# Nanobody replacements against a LysR-family regulator

The target is a regulatory helix-turn-helix protein of the LysR family from Thermoactinomycetaceae.

Target sequence, possibly a single domain: MEIYQLRYFLTIVKCKNFTKAAKQLHITQPALSKQMKCLEEEMRQKLLLRTRKGVQLTPEGKLLKKHAETILMEVEKVNQYIKKESV

Starting nanobody, numbered sequentially rather than by an antibody scheme: QVQLQESGGGLVQAGGSLRLSCTYSGQNLYSSTIGWFRQAPGKERETVATIFLLIGITQYADAVKGRFTISRDNAKDTVYLEMNSLKPEDTAVYYCASWRDNDDDEGSYNWGQGTQVTVSS

Folding the sequences together gives this model.
């Protein structure tokens, strides 16, 4: 499980659309879809569902979303503290 | 309890530019979305642009795409709306608001006081 996969995952969650998420990430939709399939295979769980109303989360996807937000928050804090001290 | 304060509104000629600021305070807002909204007299409030603070995902209304840019400065706890190529139809009171995208909780929005933008022809 890689940090960039968590960013991809949360981008899909916020955009509710694979194509829109891929545009914001500056990658192709097939590449984004492949990375999410790899993540789901590693977790051995479905995380995302495509429905008529767009992309929705499974219960496991909701659990991942909560933890991914915490992980990425800590990454942002580390970057902020280190960059602020480099002056 | 999130507090939001807008600034940067004013009078500008058509084709001109303004930058609005939304300074926020409160507990850790990284999991929050901040958005700019606007309301012209006699019209419904409409979404202009949003940003998810944690990873910087942005969304824009079609009417402002290519002209407006939303951005963040996490060190200053501030979100900006850079407005370029302004038109008289952009005249409105601009509000910033924050919310979390959990559930259908309509009561979770926190609103600023608003700042007037007037674009003269």
């Amino acid at each position: 499980m890689e940090i960039y996969q968590l960013r991809y995952f949360l981008t899909i969650v916020k955009c509710k659309n694979f194509t829109k998420a891929a545009k914001q990430l500056h990658i192709t939709q097939p590449a984004l879809s492949k990375q999410m399939k790899c993540l789901e295979e590693e977790m051995r769980q479905k995380l995302l569902l495509r429905t008529r109303k767009g992309v929705q989360l499974t219960p496991e996807g909701k659990l991942l979303k909560k933890h991914a937000e915490t992980i990425l928050m800590e990454v942002e804090k580390v970057n902020q503290y280190i960059k602020k001290e480099s002056v | 309890q999130v507090q939001l304060q807008e600034s940067g509104g004013g009078l500008v000629q058509a084709g001109g530019s303004l930058r609005l600021s939304c300074t926020y305070s409160g507990q850790n807002l990284y999991s929050s979305t901040i958005g700019w909204f606007r309301q012209a007299p006699g019209k419904e409030r409409e979404t202009v642009a949003t940003i998810f603070l944690l990873i910087g995902i942005t969304q824009y209304a079609d009417a402002v795409k290519g002209r407006f840019t939303i951005s963040r400065d996490n060190a200053k706890d501030t979100v900006y709306l850079e407005m370029n190529s302004l038109k008289p139809e952009d005249t409105a009171v601009y509000y910033c608001a924050s919310w979390r995208d959990n559930d259908d909780d309509e009561g979770s929005y926190n609103w600023g006081q608003g700042t007037q933008v007037t674009v003269s022809s």

Every structure and outcome here reflects a computed view of the interface, not a laboratory measurement.

## Trial 1: Y30D/S31I/L54D

Can Y30D/S31I/L54D be made without losing predicted binding? No, binding likely drops, and the starting design remains the incumbent.

In that design, Y30 in CDR1 rests against target M73, E76 and K77, and L54 in CDR2 against target E69, L72 and M73. Binder S31 has no stable partner. The variant cannot be placed reliably. Aspartates plausibly remove nonpolar surface and repel the nearby glutamates, though no single replacement can be blamed.

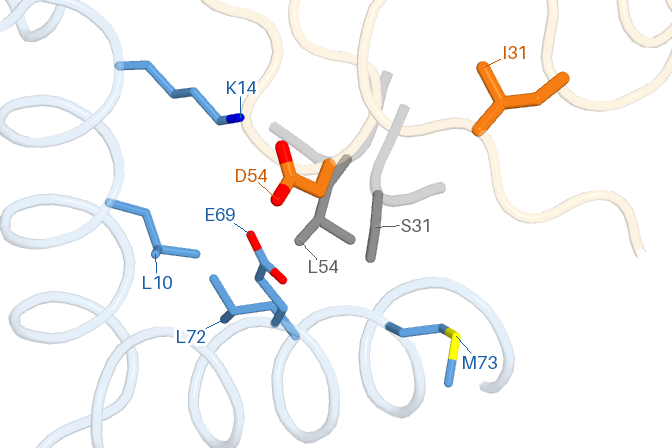
L54D and S31I laid onto the earlier pose near target L10, K14, E69, L72 and M73, with old side chains gray, new ones orange and target residues blue. Here and below, any dashes link polar atoms that lie close in one sampled model; the text counts only contacts that most of the models share.

## Trial 2: S31N/T33D/D103Y

What is the expected affinity change for S31N/T33D/D103Y? An increase, making this variant the incumbent.

None of the old side chains engages the target steadily. In CDR1, N31 now touches and hydrogen-bonds to target E69, and D33 forms a salt bridge with target K14. In CDR3, Y103 lies against target L57, K62 and K65 and hydrogen-bonds to that leucine's backbone. Binder D104 gains a salt bridge with target K62, while binder Y30 leaves target E76. Acids complement lysine's charge and rings can cover its carbon chain, but the credit cannot be divided.

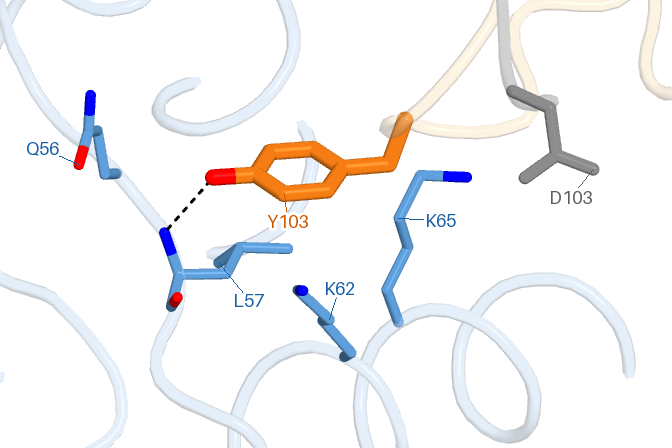
D103Y near target Q56, L57, K62 and K65, with the old binder laid onto the new pose.

## Trial 3: I57W

Is binding predicted to be tighter or looser after I57W? Much looser, so the incumbent stays.

I57 in CDR2 nestles among target T11, K14 and Q24. With tryptophan, no dependable binding arrangement emerges, suggesting that its rings are too bulky for this spot.

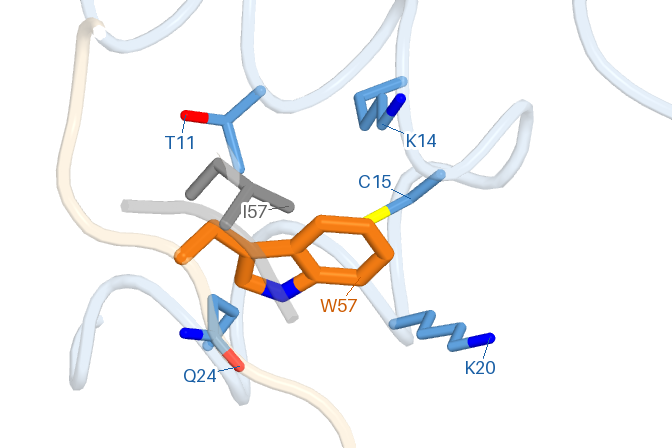
I57W beside target T11, K14, C15, K20 and Q24.

## Trial 4: I57V

Does I57V improve predicted affinity for the target? Yes, and the valine joins the incumbent.

Though a carbon smaller, it keeps the contacts with target T11, K14 and Q24. Elsewhere, binder Y30 gains a hydrogen bond to target Q80, and binder N31 loses its hold on target E69. A compact branched side chain may let the whole binder settle more comfortably.

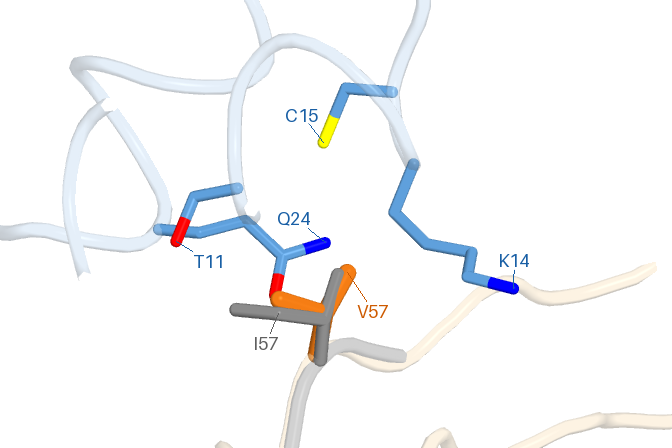
I57V beside target T11, K14, C15 and Q24.

## Trial 5: S32L

Does S32L make a better, worse or equivalent binder in the prediction? A roughly equivalent one, so the incumbent keeps S32.

Neither serine nor leucine at this CDR1 position makes lasting contact with the target. The added nonpolar surface apparently has nothing to cover.

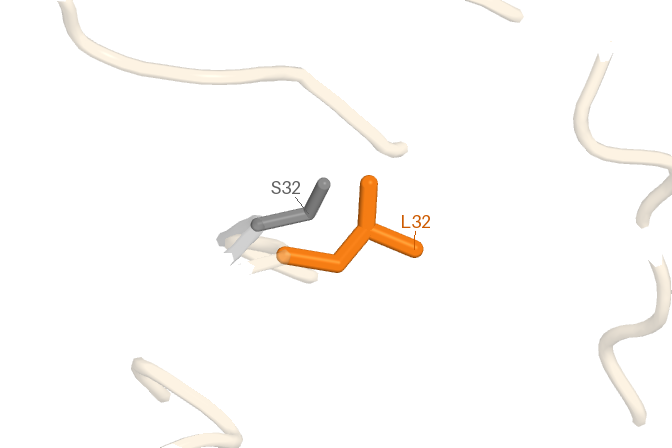
S32L, with no target residue close enough to draw.

## Trial 6: Y30Q/D101G/Y103N

Is Y30Q/D101G/Y103N expected to compromise recognition of the target? Yes, severely, and the incumbent stands.

Q30 keeps the hydrogen bond to target Q80 but lacks the tyrosine's broad packing. In CDR3, G101 only grazes target K14, giving up the salt bridge there and a backbone hydrogen bond with target K65. N103 disengages, and binder D104 loses its bridge to target K62. Removing aromatic surface and charge pairing together probably accounts for the large drop.

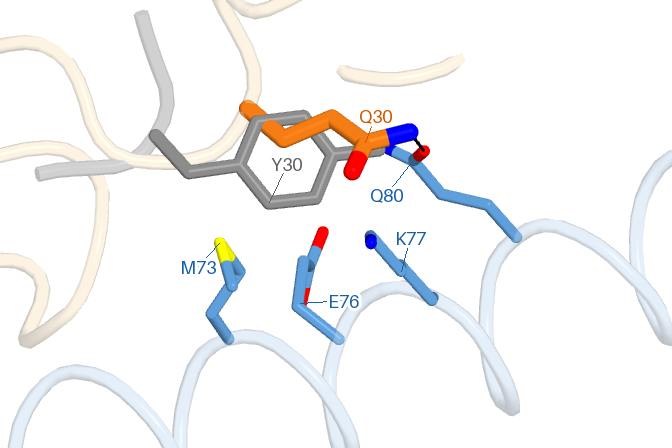
Y30Q beside target M73, E76, K77 and Q80.

## Trial 7: N31K/Y103G/D104Q

Can N31K/Y103G/D104Q be introduced at no cost to modelled binding? No, binding likely weakens, so none is kept.

K31 retains contact with target M73, reaches target E69 and hydrogen-bonds to target T70. However, G103 and Q104 let go of the target's L57, K62 and K65 patch, and binder D101 loses its backbone hydrogen bond there. The CDR3 losses seem to outweigh the new CDR1 contacts.

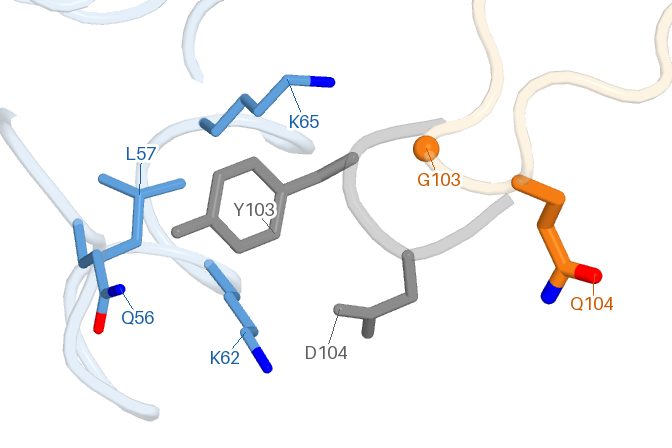
Y103G and D104Q beside target Q56, L57, K62 and K65.

## Trial 8: Y30F/I55V/D105E

What affinity change is expected for Y30F/I55V/D105E? A decrease, leaving the incumbent in place.

F30 still meets target E76 and Q80, but loses M73 and K77 and has no hydroxyl for the hydrogen bond. In CDR2, I55 sits firmly on target L10 and T11, whereas V55 only brushes them, R7 and L72. Binder position 105 stays out of contact, and binder V57 adds target C15. Either reduced side chain, at 30 or 55, could explain the decline.

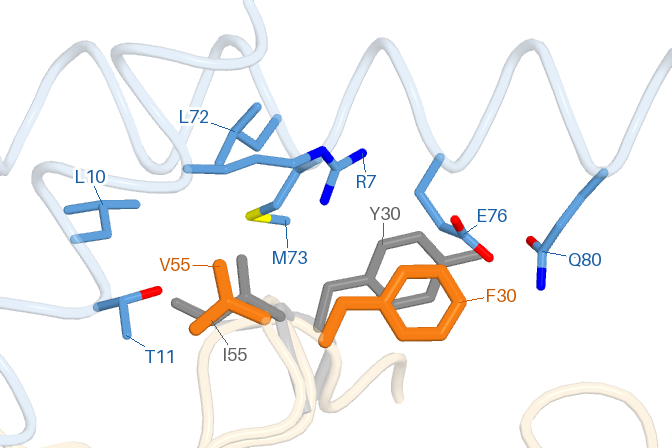
Y30F and I55V with target R7, L10, T11, L72, M73, E76 and Q80.

## Trial 9: I55V/N102D/E106P

Tighter or looser computed binding after I55V/N102D/E106P? Looser, so the incumbent is unchanged.

V55 holds target L10 but loses T11. In CDR3, D102 gives up a glancing contact with target K65, and position 106 remains unengaged. Binder V57 picks up target C15, but binder Y30, D101 and Y103 lose hydrogen bonds to the target. Valine may be too short at 55, although proline could also disturb CDR3.

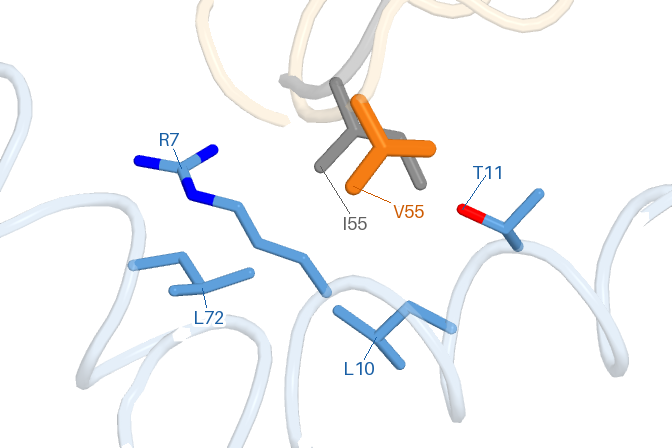
I55V beside target R7, L10, T11 and L72.

## Trial 10: N28I/T58I/Y103G

Does N28I/T58I/Y103G raise the predicted affinity? No, it holds about steady, and the incumbent stays.

I28 in CDR1 loses a faint contact with target K77. I58 in CDR2 preserves the backbone hydrogen bond with target Q24. G103 sheds the tyrosine's contacts, binder D101 and D104 lose their salt bridges, and binder Y30 leaves target M73. The binder's framework K65 also approaches the like-charged target K20. Binder N31 regains its hydrogen bond to target E69, but the contacts do not explain why so much loss is tolerated.

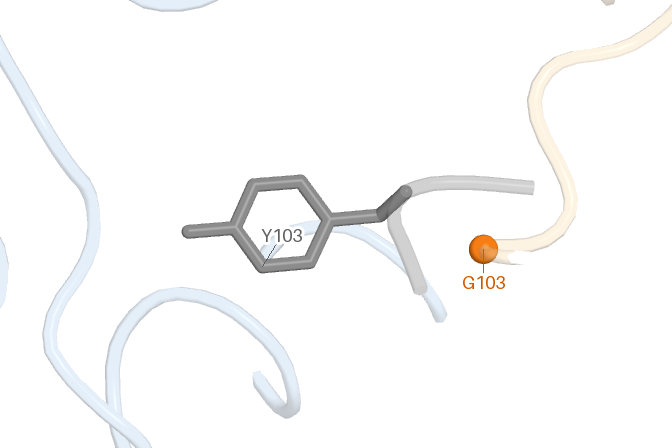
Y103G, with the old binder laid onto the new pose and no target residue close enough to draw.

## Trial 11: G56S/V57L/T58I

Is G56S/V57L/T58I modelled as a better, worse or equivalent binder? Worse, so the incumbent keeps its CDR2.

S56 loses the glycine's light touch on target Q24, while I58 maintains the backbone bond to it. The new leucine keeps target K14 and Q24 but trades T11 for C15. Leucine branches farther from the backbone than valine and may fit less well, though losing a flexible glycine could matter too.

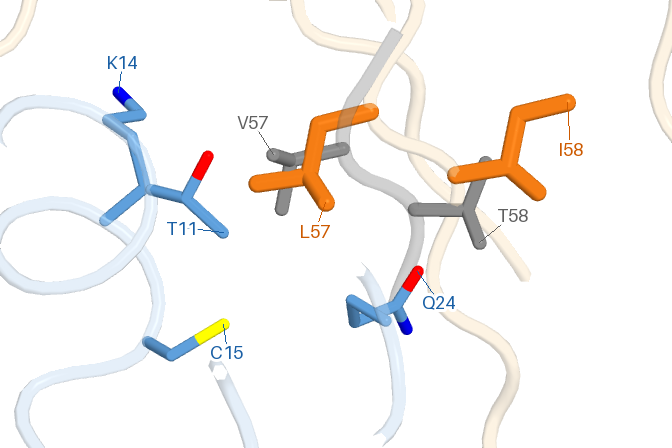
V57L and T58I beside target T11, K14, C15 and Q24.

## Trial 12: L54I/V57A/D104N

Does L54I/V57A/D104N impair predicted recognition? Yes, greatly, and the variant is set aside.

In the incumbent, L54 covers target E69, L72 and M73, V57 covers target T11, K14 and Q24, and D104 pairs with target K62. The variant's placement is too uncertain to give contacts. These modest-looking replacements alter branching, shrink a side chain and remove a charge, perhaps weakening separate footholds at once.

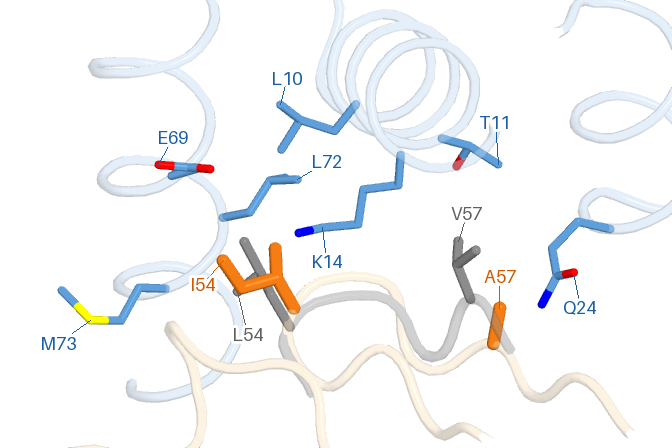
L54I and V57A with target L10, T11, K14, Q24, E69, L72 and M73.

## Trial 13: D33T/V57L/Y103D

Can D33T/V57L/Y103D be adopted without sacrificing predicted binding? No, binding likely falls sharply, and the incumbent remains.

T33 loses the salt bridge to target K14, and the leucine again exchanges target T11 for C15. D103 finds no steady partner, while binder D101 and D104 lose their bonds with target K65 and K62, respectively. Nearby lysines, it seems, are not enough to make an acid useful at 103.

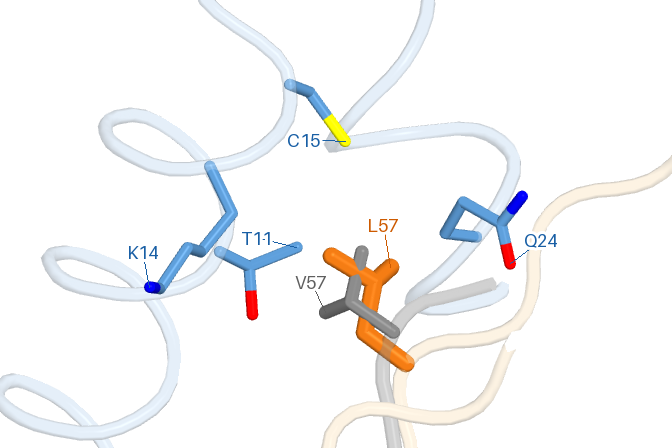
V57L beside target T11, K14, C15 and Q24.

## Trial 14: F52A/I55V/T58I

How is affinity expected to change with F52A/I55V/T58I? It decreases, so nothing carries forward.

A52 in CDR2 still meets target K14, though with far less surface to offer than phenylalanine. V55 keeps target L10 without T11, and I58 retains the backbone bond. Added packing by binder V57 on target C15 and binder D104 on target K62 does not compensate. Thinner nonpolar coverage at 52, 55 or both is a reasonable explanation.

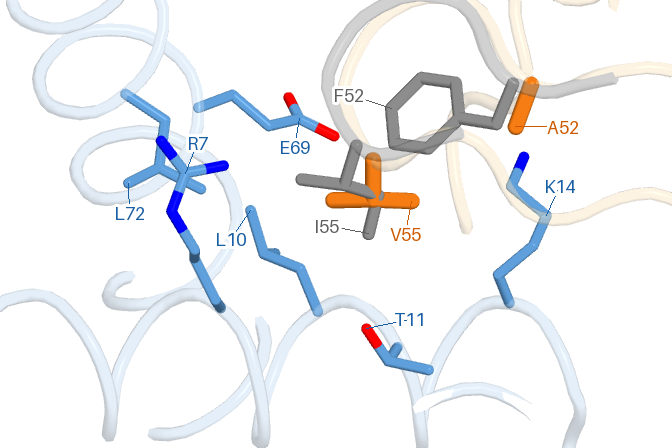
I55V and F52A with target R7, L10, T11, K14, E69 and L72.

## Trial 15: D33T/F52S/D105E

Is modelled binding tighter or looser with D33T/F52S/D105E? Far looser, and the incumbent holds.

T33 offers target K14 a hydrogen bond in place of a salt bridge, and S52 scarcely reaches that lysine. Binder I55 shifts from target T11 to K14, and binder position 105 remains uninvolved. The lysine loses a countercharge and its aromatic cover together, which probably drives the decline.

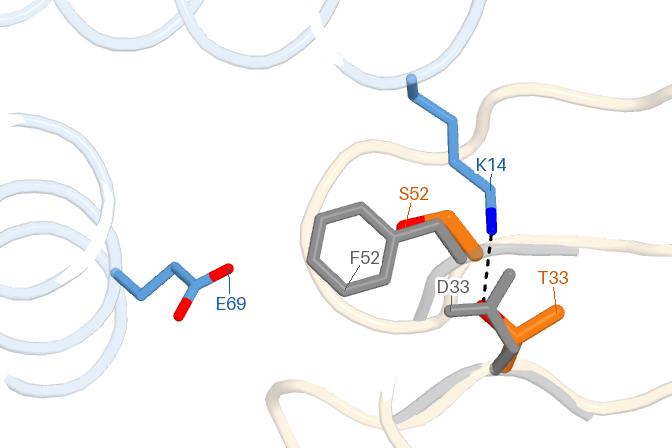
D33T and F52S beside target K14 and E69.

## Trial 16: D33P

Does D33P improve computed affinity? No, it drops steeply, so the incumbent keeps D33.

Proline cannot reproduce the salt bridge with target K14, and no trustworthy complex emerges. This trial isolates position 33, but not its charge, because proline also constrains the backbone and may distort CDR1.

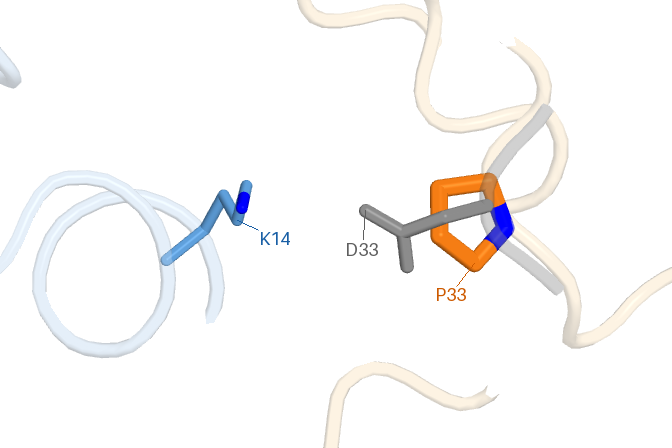
D33P beside target K14.

## Trial 17: R100I/G107P/S108E

Is R100I/G107P/S108E predicted to be a better, worse or equivalent binder? Better, and it becomes the incumbent.

None of these CDR3 positions contacts the target steadily, before or after. Binder D104 adds packing against target K62, but contacts otherwise explain little. Proline might steady the loop, or a more negative charge might suit the lysine-rich site.

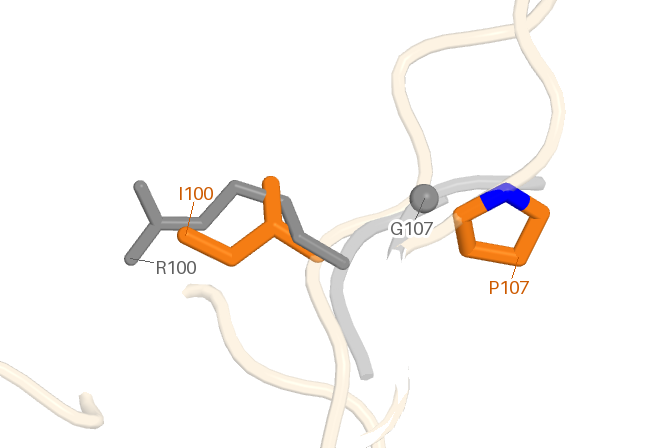
R100I and G107P, with no target residue close enough to draw.

## Trial 18: F52E/L54Y/T58Y

Is F52E/L54Y/T58Y predicted to compromise recognition? Yes, badly, so the incumbent is retained.

The incumbent's F52 covers target K14, its L54 meets target E69, L72 and M73, and its T58 has a backbone bond with target Q24. The variant has no reliable placement. Glutamate may be a poor substitute for the ring despite its complementary charge, or the tyrosines may crowd the interface.

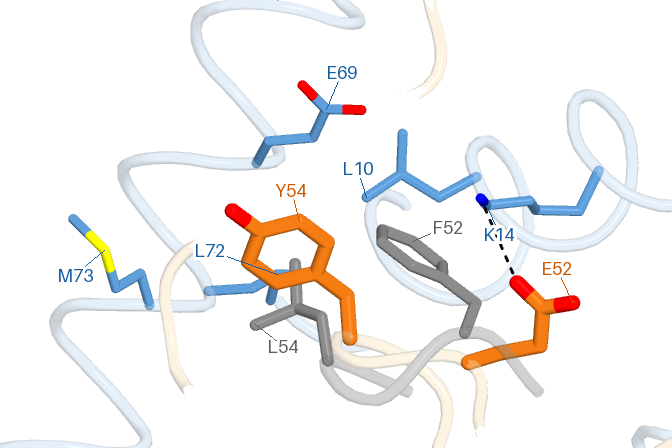
L54Y and F52E with target L10, K14, E69, L72 and M73.

## The resulting design and what the target wants

The best design comes from trial 17 and carries S31N/T33D/I57V/R100I/D103Y/G107P/S108E. It is predicted to bind far better than the start, with a confidently modelled interface.

Final sequence: QVQLQESGGGLVQAGGSLRLSCTYSGQNLYNSDIGWFRQAPGKERETVATIFLLIGVTQYADAVKGRFTISRDNAKDTVYLEMNSLKPEDTAVYYCASWIDNYDDEPEYNWGQGTQVTVSS

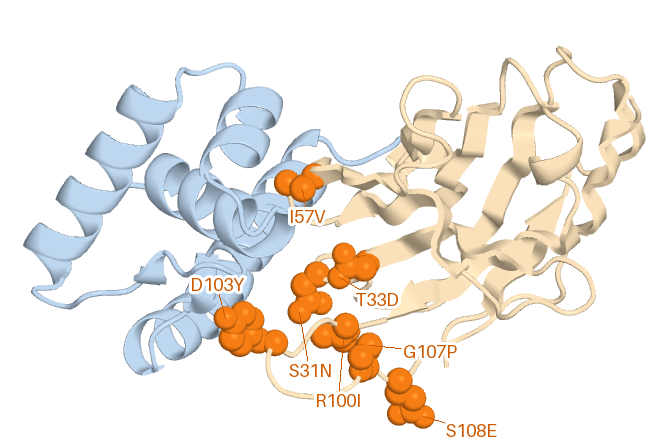
The whole final complex, with the target pale blue, the binder pale orange and side chains that differ from the start as orange spheres.

The predictions favor surrounding target K14 with both charge and nonpolar cover. Binder D33 and D101 supply salt bridges, F52 and V57 pack against it, and Q59 hydrogen-bonds to its backbone.

In the binder's CDR2, they favor closely sized hydrophobic side chains: leucine at 54 against target E69, L72 and M73, isoleucine at 55 against target L10 and T11, and valine at 57. Only the preference at 57 rests on single replacements. The backbone bond from binder position 58 to target Q24 survives with threonine or isoleucine.

Tyrosines appear to suit binder position 30, against target M73, E76, K77 and Q80, and position 103, against target L57, K62 and K65, with acidic D104 alongside. Y103 is not indispensable, since one combination lacking it fares about as well. R100I/G107P/S108E helps as a group without steady contact.

The predictions disfavor tryptophan at 57 and proline at 33. On the weaker evidence of combined replacements, they also argue against aspartates at 30 and 54, smaller side chains at 52 and 55, and removing the acids that face the target's lysines.